# Editing a minibinder at a strand-rich site on WDR77

An exposed β-strand poses a double chemical problem: its backbone needs hydrogen-bond partners, while the greasy and charged side chains around it each need suitable neighbours. The target here, methylosome protein WDR77 from Neobatrachia (possibly one domain of it), offers such a site to a 63-residue minibinder. All structures and binding outcomes below come from computation, not experiment.

Target sequence: MSKASPWGSPMRAPACMESQLGVVRYRRDGTMLLSASSLNSRTWGGSIWVFKDPTGAPNESLCTAGVQTETSIADAAWVLERGILVAADSGAVELWELLDNESLLVNKFTKYEHDDIVTSVSVFPGGTLAVSGSKDFSVQIWDLSQKTPLKAYKAHSGQVNCVSTCPGKEDVFLSCGEDKRVLLWDTRNPKPAKSINVCASNVSPTYVIWHPNKDDTFACGMWQ

Starting binder: ERDRDDDRDEREFRFVIVTLDDDGDEIKVIEFDIDIKDDDSKSVVIDFIKIFFADFEVERDDE

Computed backbone of the complex, before any changes:
């Protein structure tokens, strides 16, 4: 049986979860965000799930809230305490919000600003701005409070693999792509993004991630 | 011989830890190679890197 709800049926969570588990994110109180996507299907795209008790995951009946998304999901992130930002394969960035005592997920917007799969999303400190990166070579800045795109950059000469906002600086983020570059951005600064030399490797970086407590330090990961 | 490489579905994952100066230039780059499954989720890779951030932070404080 589906998760027991104090509101009874109907339930908002899908009956079953897709077979390919994607991202796991925790918010400060330990609540878990989990995404799932279809491995090889055109029928169902993906889903996002919230587990107040993470030990219940990935059992669908033990979720706190869940929703089916239109397409597969490459990335997802918490926005403050109740928001969830989604990077969709459709080229959309989606914002969902937990309502009804965190038992219900409601779509706040879906915007198709990218021309290809959105690979990565990251939320700036303060929770009102975000950045997305896409296989369309671009990064897009979003105003989450007004639910609108702000500006786009032709960031890379290949697909963008990852974006990461700096926890200690409200206007700074990194991007990395298949053009083998890592770029440092400051949205306040009209100067072009600065290319960071991360290593002598001849492989494309797949991940960038800021140090949680040092605003001058980050990690960059790549497969050999 | 029983080299685990023959029995594994893992790939070599490299990551670097980079410290920047005030101008955004790299002043320290440290590289690591680890074996990890190549279809692991982004969250698993990120969590692994966070473990190294704890170790890197300790080493920097000693320097």
């Amino acid at each position: 049986m589906s998760k027991a709800s104090p509101w009874g049926s109907p339930m908002r969570a899908p009956a079953c979860m897709e077979s390919q588990l994607g991202v796991v994110r925790y918010r400060r109180d330990g609540t878990m965000l989990l995404s799932a996507s279809s491995l090889n299907s055109r029928t169902w795209g993906g889903s996002i799930w919230v587990f107040k008790d993470p030990t219940g995951a990935p059992n669908e009946s033990l979720c706190t809230a869940g929703v089916q998304t239109e397409t597969s999901i490459a990335d997802a992130a918490w926005v403050l305490e109740r928001g969830i930002l989604v990077a969709a394969d459709s080229g959309a960035v989606e914002l969902w919000e937990l309502l009804d005592n965190e038992s219900l997920l409601v779509n706040k917007f879906t915007k198709y600003e990218h021309d290809d799969i959105v690979t990565s999303v990251s939320v700036f400190p303060g929770g009102t701005l975000a950045v997305s990166g896409s296989k369309d070579f671009s990064v897009q800045i979003w105003d989450l409070s007004q639910k609108t795109p702000l500006k786009a950059y032709k960031a890379h000469s290949g697909q963008v693999n990852c974006v990461s906002t700096c926890p200690g600086k409200e206007d700074v983020f990194l991007s990395c792509g298949e053009d083998k570059r890592v770029l440092l951005w400051d949205t306040r600064n009209p100067k072009p993004a600065k290319s960071i030399n991360v290593c002598a490797s001849n492989v494309s970086p797949t991940y960038v991630i800021w140090h949680p407590n040092k605003d001058d330090t980050f990690a960059c990961g790549m497969w050999q | 011989e029983r080299d685990r490489d023959d029995d594994r579905d893992e790939r070599e994952f490299r990551f670097v830890i980079v410290t920047l100066d005030d101008d955004g230039d790299e002043i320290k780059v440290i590289e690591f190679d680890i074996d990890i499954k190549d279809d692991d989720s982004k969250s698993v890779v990120i969590d692994f890197i966070k473990i190294f951030f704890a170790d890197f932070e300790v080493e920097r404080d000693d320097e």

At the start, the binder's first strand pairs with the target backbone from D216 to Q224, and its second strand touches target W223. Its helix runs past target V23, V24, Y207, I209 and H211. Each trial edits the best design so far, called the reference.

## Trial 1: D25→K, S43→E, E57→D

After these edits, the binder is predicted to hold the target about as tightly as the reference, which stays. Binder position 25 loses its salt bridge to target K194, position 43 leaves target V23 and V24, and position 57 leaves target H211 and K214. These contacts may be dispensable, or offset by gains such as binder L20 reaching target L184.

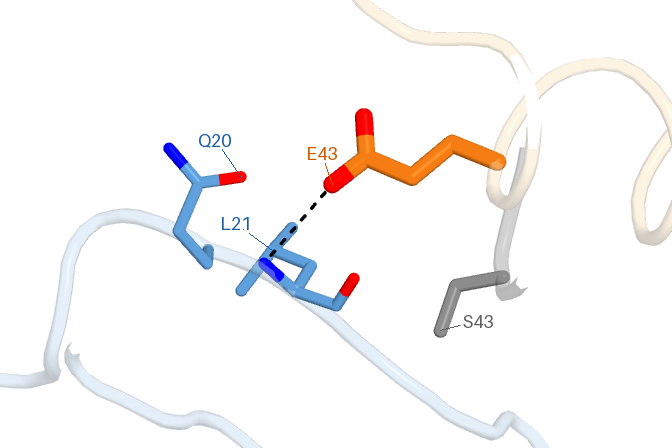
S43→E near target Q20 and L21, with the old binder overlaid on the new pose; old side chains are gray, new ones orange and target residues blue. The close-ups each come from a single predicted structure, whose polar contacts are dashed; the description keeps to bonds found in a majority of the models.

## Trial 2: E12→R, I36→F

This variant's modelled grip is no tighter or looser than before, and the edits are dropped. Binder position 12 bonds to target Q224 through its backbone, which may explain why charge reversal is tolerated. F36 rests on target W223 as isoleucine does.

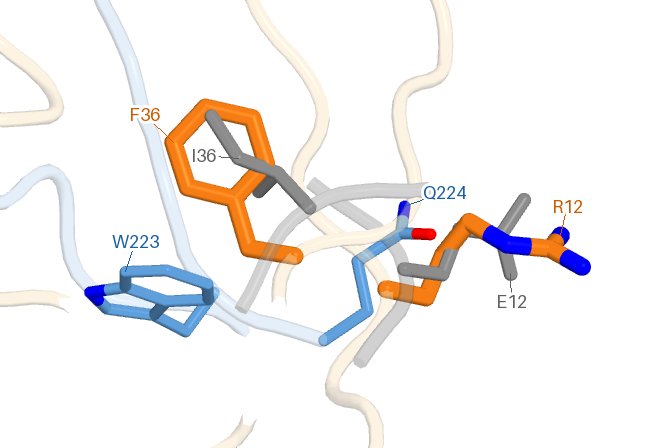
E12→R and I36→F with target W223 and Q224.

## Trial 3: I17→Y, V45→W, I49→Y

Relative to the reference, this variant is predicted to bind worse, so it is discarded. Binder Y17 settles against target A219, but W45 loses valine's contact with target Y207, and Y49 gives up target I209. The pose shifts, suggesting that the added rings are too bulky together.

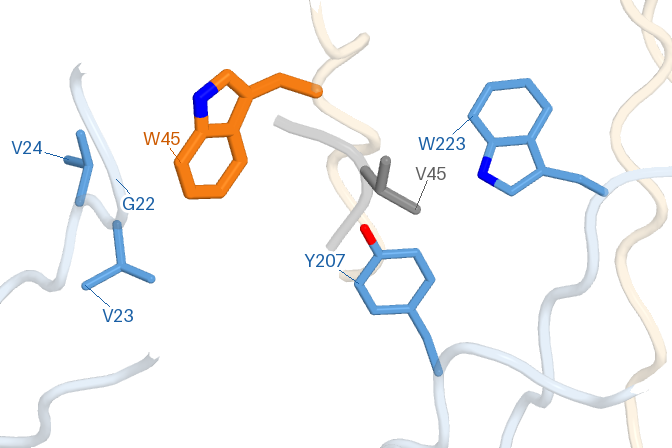
V45→W with target V23, V24, Y207 and W223.

## Trial 4: E31→R, E57→L

These edits bring no shift in predicted binding and are not kept. Binder position 31, already marginal, has no lasting target contact as arginine. L57 only grazes target H211 and leaves K214, so the original glutamate seems to contribute little.

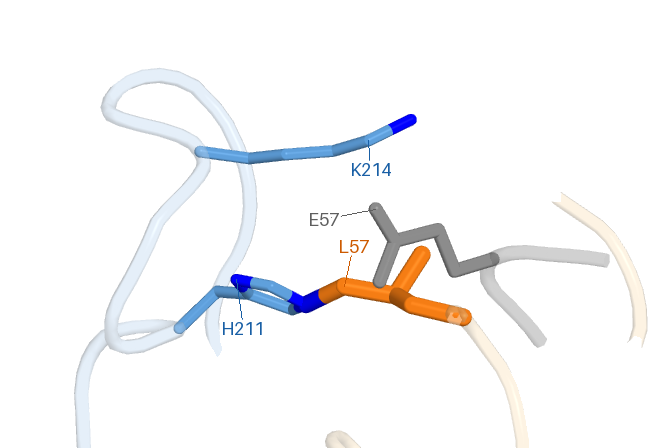
E57→L with target H211 and K214.

## Trial 5: T19→K, I36→L, E57→D

Swap these in and the design ends up a stronger binder in the model, becoming the reference. K19 trades a hydrogen bond to target T217 for a salt bridge with target D216. L36 keeps the contact with target W223, and the shorter acid D57 hydrogen-bonds to target H211. Both polar pairings are plausible contributors, although D57 forms no such bond in trial 1.

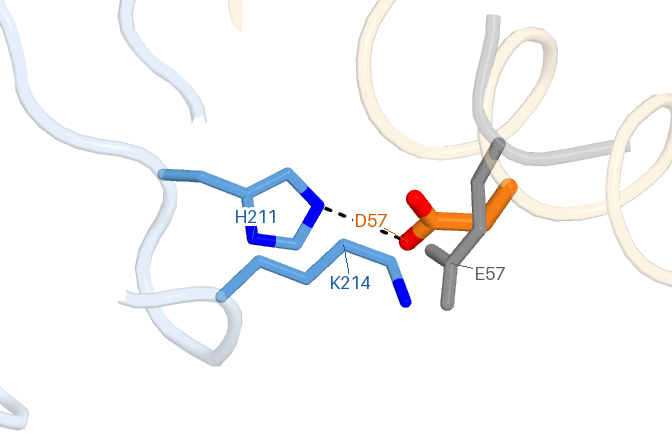
E57→D with target H211 and K214.

## Trial 6: E12→L, K42→R, V45→S

With these edits, the binder is expected to hold on more loosely, and the reference stands. L12 preserves the contacts with target Q224. Binder K42 forms a salt bridge with target D75, hydrogen-bonds to S120 and lies against Y207; arginine keeps the charge but none of these partners. S45 also loses target Y207, so either helix edit could be responsible.

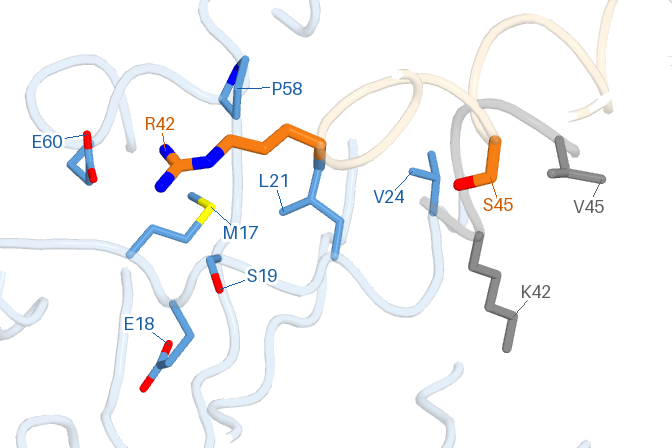
K42→R and V45→S near target L21 and V24, with the old binder overlaid on the new pose.

## Trial 7: E12→Y, L20→F, V45→A

The variant's computed grip is looser than before, and it is set aside. Y12 retains only the backbone bond to target Q224. F20 adds contacts with target W210 and D216, but the pose moves, and A45 no longer reaches target Y207. Larger, smaller and polar replacements have now all lost that ring, hinting that valine's size and shape suit it.

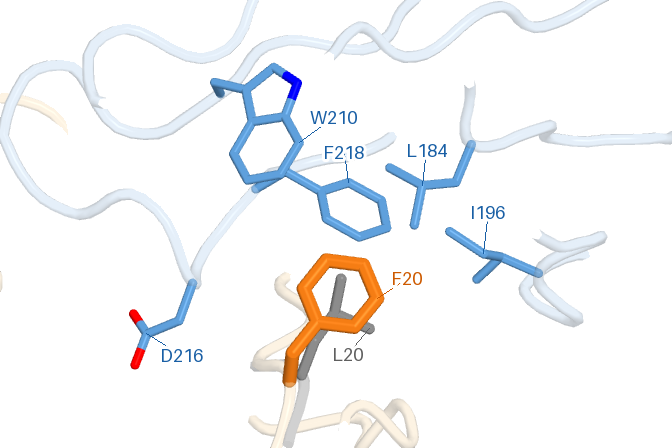
L20→F with target I196, W210, D216 and F218.

## Trial 8: R11→F, E12→V, L20→H

Against the reference, this variant is expected to bind far worse and is rejected. F11 and V12 maintain the contacts with target W223 and Q224. H20 leaves target I196 for W210 and D216, and the pose shifts, taking binder K42 off target Y207. A polar ring may fit poorly in leucine's hydrophobic seat, though it is not tested alone.

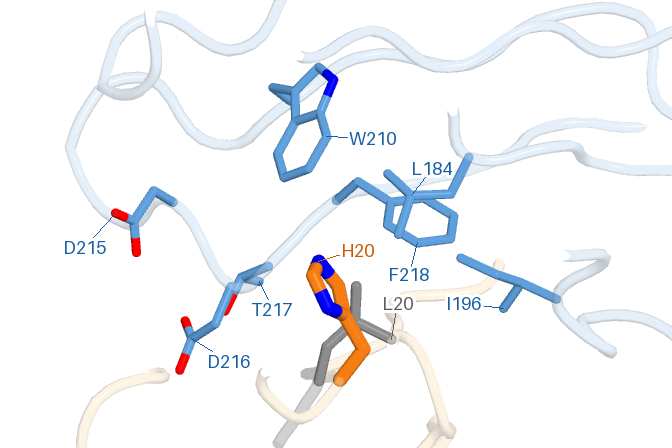
L20→H with target I196, W210, D216 and F218.

## Trial 9: F15→Q, F53→V, F56→Y

Introducing these edits gives a large decline in predicted binding, so none is retained. Binder F53 spreads over target W210, H211, P212, F218 and A219, all of which the smaller valine loses. Y56 gives up a faint touch on target T217, while Q15 gains a hydrogen bond to target Y207. The lost aromatic packing is a likely cost, but F15 may also matter.

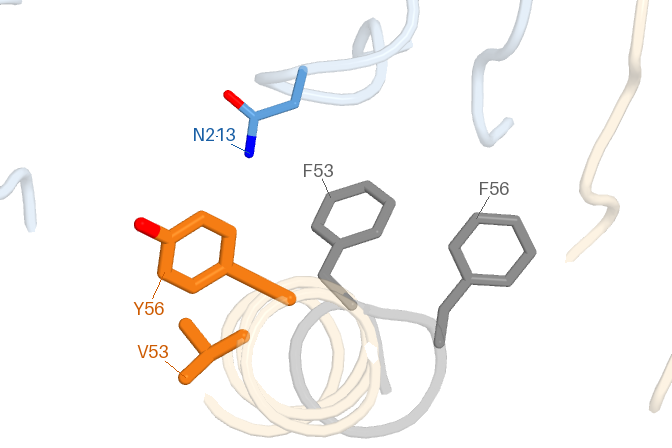
F53→V and F56→Y near target N213, with the old binder overlaid on the new pose.

## Trial 10: R4→M, L20→Q, D57→Q

These substitutions leave a weaker binder by prediction, and the reference is unchanged. Binder position 4 makes no lasting contact either way. Q20 keeps its backbone bond to target D216 but stops packing against I196 and F218, and Q57 loses the hydrogen bond to target H211. Together with the phenylalanine and histidine variants, this suggests that position 20 prefers an aliphatic side chain.

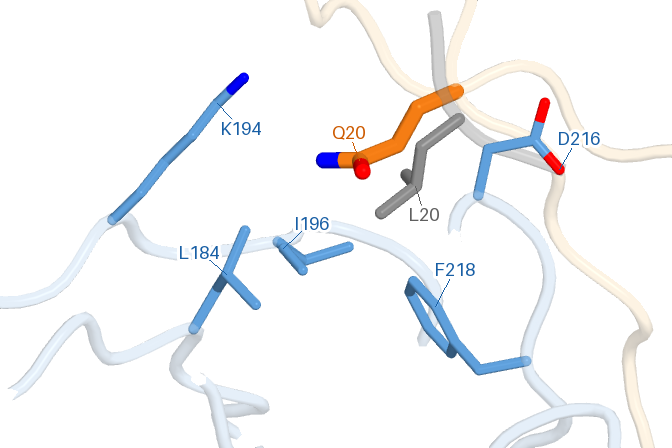
L20→Q with target I196, D216 and F218.

## Trial 11: R4→I, R14→T, K37→P

After these changes, the modelled binder holds on about as tightly as the reference, which remains. T14 keeps the backbone bond to target M222, packs against that residue and hydrogen-bonds to target Q224, so arginine appears unnecessary. Binder loop positions 4 and 37 have little or no target contact before or after.

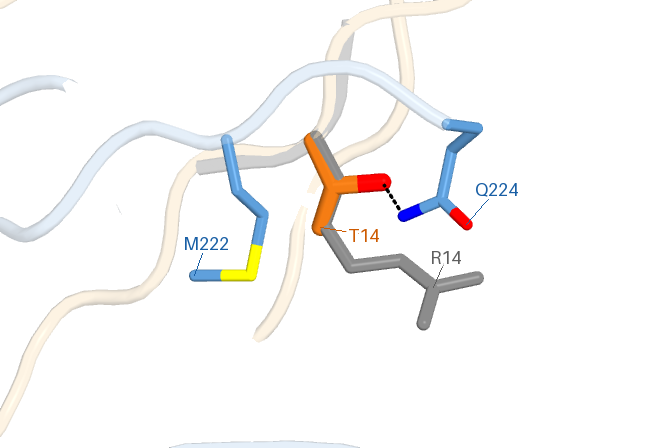
R14→T with target M222 and Q224.

## Trial 12: V18→I, D40→A

This variant's predicted grip is tighter than before, and it becomes the reference. I18 keeps its backbone bond and packing with target F218, but here loses V198. A40 removes a loop charge and just brushes target Y207, while binder F56 settles onto target T217. These small differences do not clearly explain the gain.

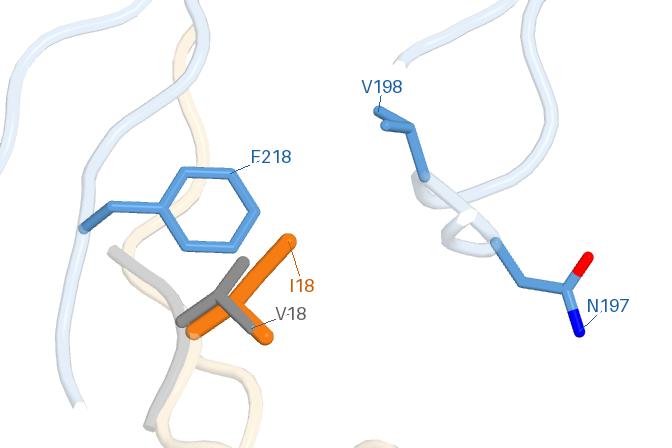
V18→I with target V198 and F218.

## Trial 13: R11→S, F13→Y, E31→R

Compared with the reference, this variant is predicted to bind worse and is abandoned. S11 still touches target W223, and R31 again has no lasting contact. Y13 hydrogen-bonds to target T206 and the G221 backbone but loses phenylalanine's packing against Y207. Those bonds may not repay stripping water from the hydroxyl, though S11 could share the cost.

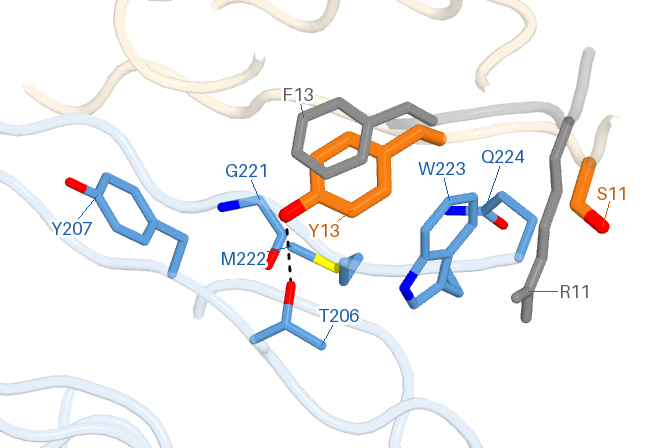
F13→Y and R11→S with target T206, Y207, G221 and W223.

## Trial 14: R14→I, E26→I, I46→T

Introduce these edits and predicted binding improves, making this the reference. I14 loses a hydrogen bond to the target C199 backbone but keeps its contacts with M222 and Q224; its β-branched side chain suits a strand. I26 exchanges target N197 for hydrophobic packing against I196, and T46 stays on target I209. Either new isoleucine could help, but neither is isolated.

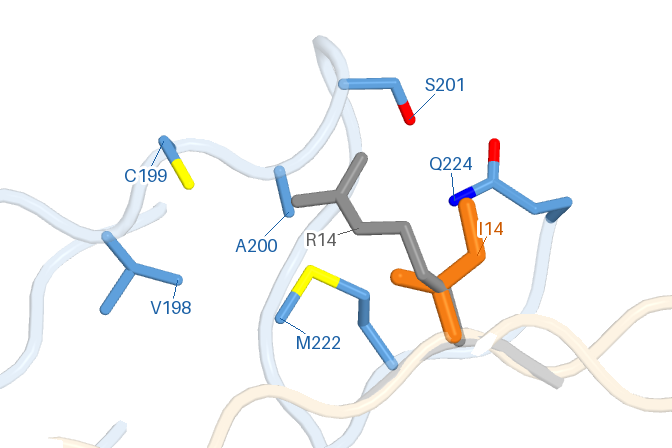
R14→I with target C199, M222 and Q224.

## Trial 15: F15→A, G24→D, S43→Q

Swapping these in yields a far weaker binder in the model, so they are discarded. Binder D24 gains contacts with target L184 and K194, while binder L20 loses target I196. Q43 leaves target V23 and V24, a loss tolerated in trial 1. Binder position 15 only skims target C220 and G221, yet predicted binding falls sharply in both variants lacking F15. Its ring may support the binder's own fold, and replacing glycine may also strain the loop.

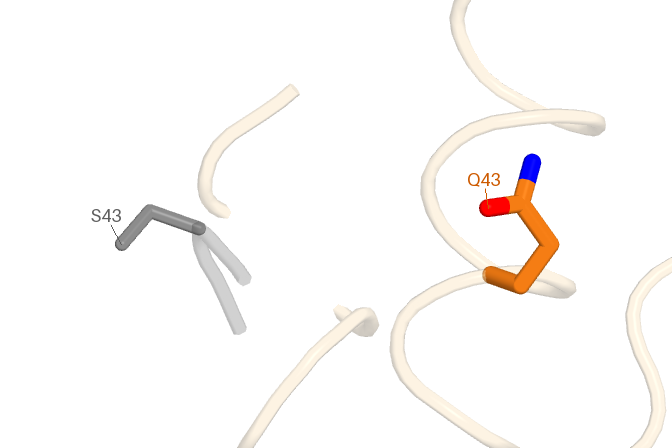
S43→Q, with the old binder overlaid on the new pose and no target residue near enough to draw.

## What the target wants from a binder

The best design is that of trial 14, carrying R14→I, V18→I, T19→K, E26→I, I36→L, D40→A, I46→T and E57→D. It is predicted to bind far better than the start, with a confidently modelled interface.

Final binder: ERDRDDDRDEREFIFVIIKLDDDGDIIKVIEFDIDLKDDASKSVVTDFIKIFFADFDVERDDE

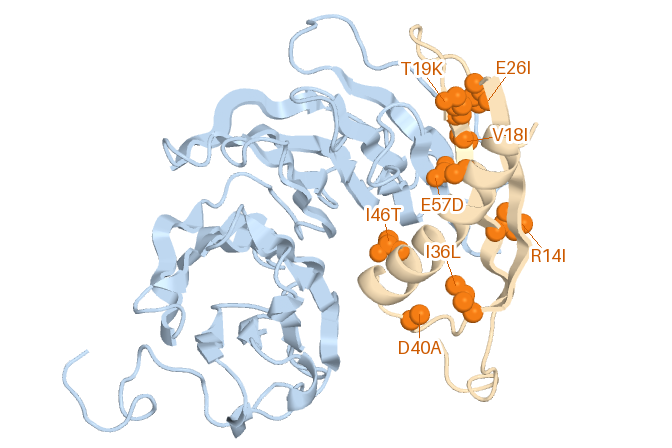
The final complex, with the target pale blue, the binder pale orange and side chains that differ from the start as orange spheres.

The predictions favor a strand whose positions 12, 14, 16, 18 and 20 pair with the target backbone. Along it, they favor F13 between target Y207 and W223, and aliphatic I18 and L20 against target F218, with L20 and loop residue I26 covering target I196. On the helix, they favor K42 at target D75, compact V45 at target Y207 and aromatic F53 across the patch around target W210 and F218. Binder K19 near target D216 and D57 near target H211 and K214 supply complementary polar groups.

Because edits come in groups, these preferences remain inferences. The models argue against rings or polar groups at binder position 20, resizing V45, shrinking F53, arginine at 42 and tyrosine at 13. They also favor keeping F15, despite how little of the target it touches.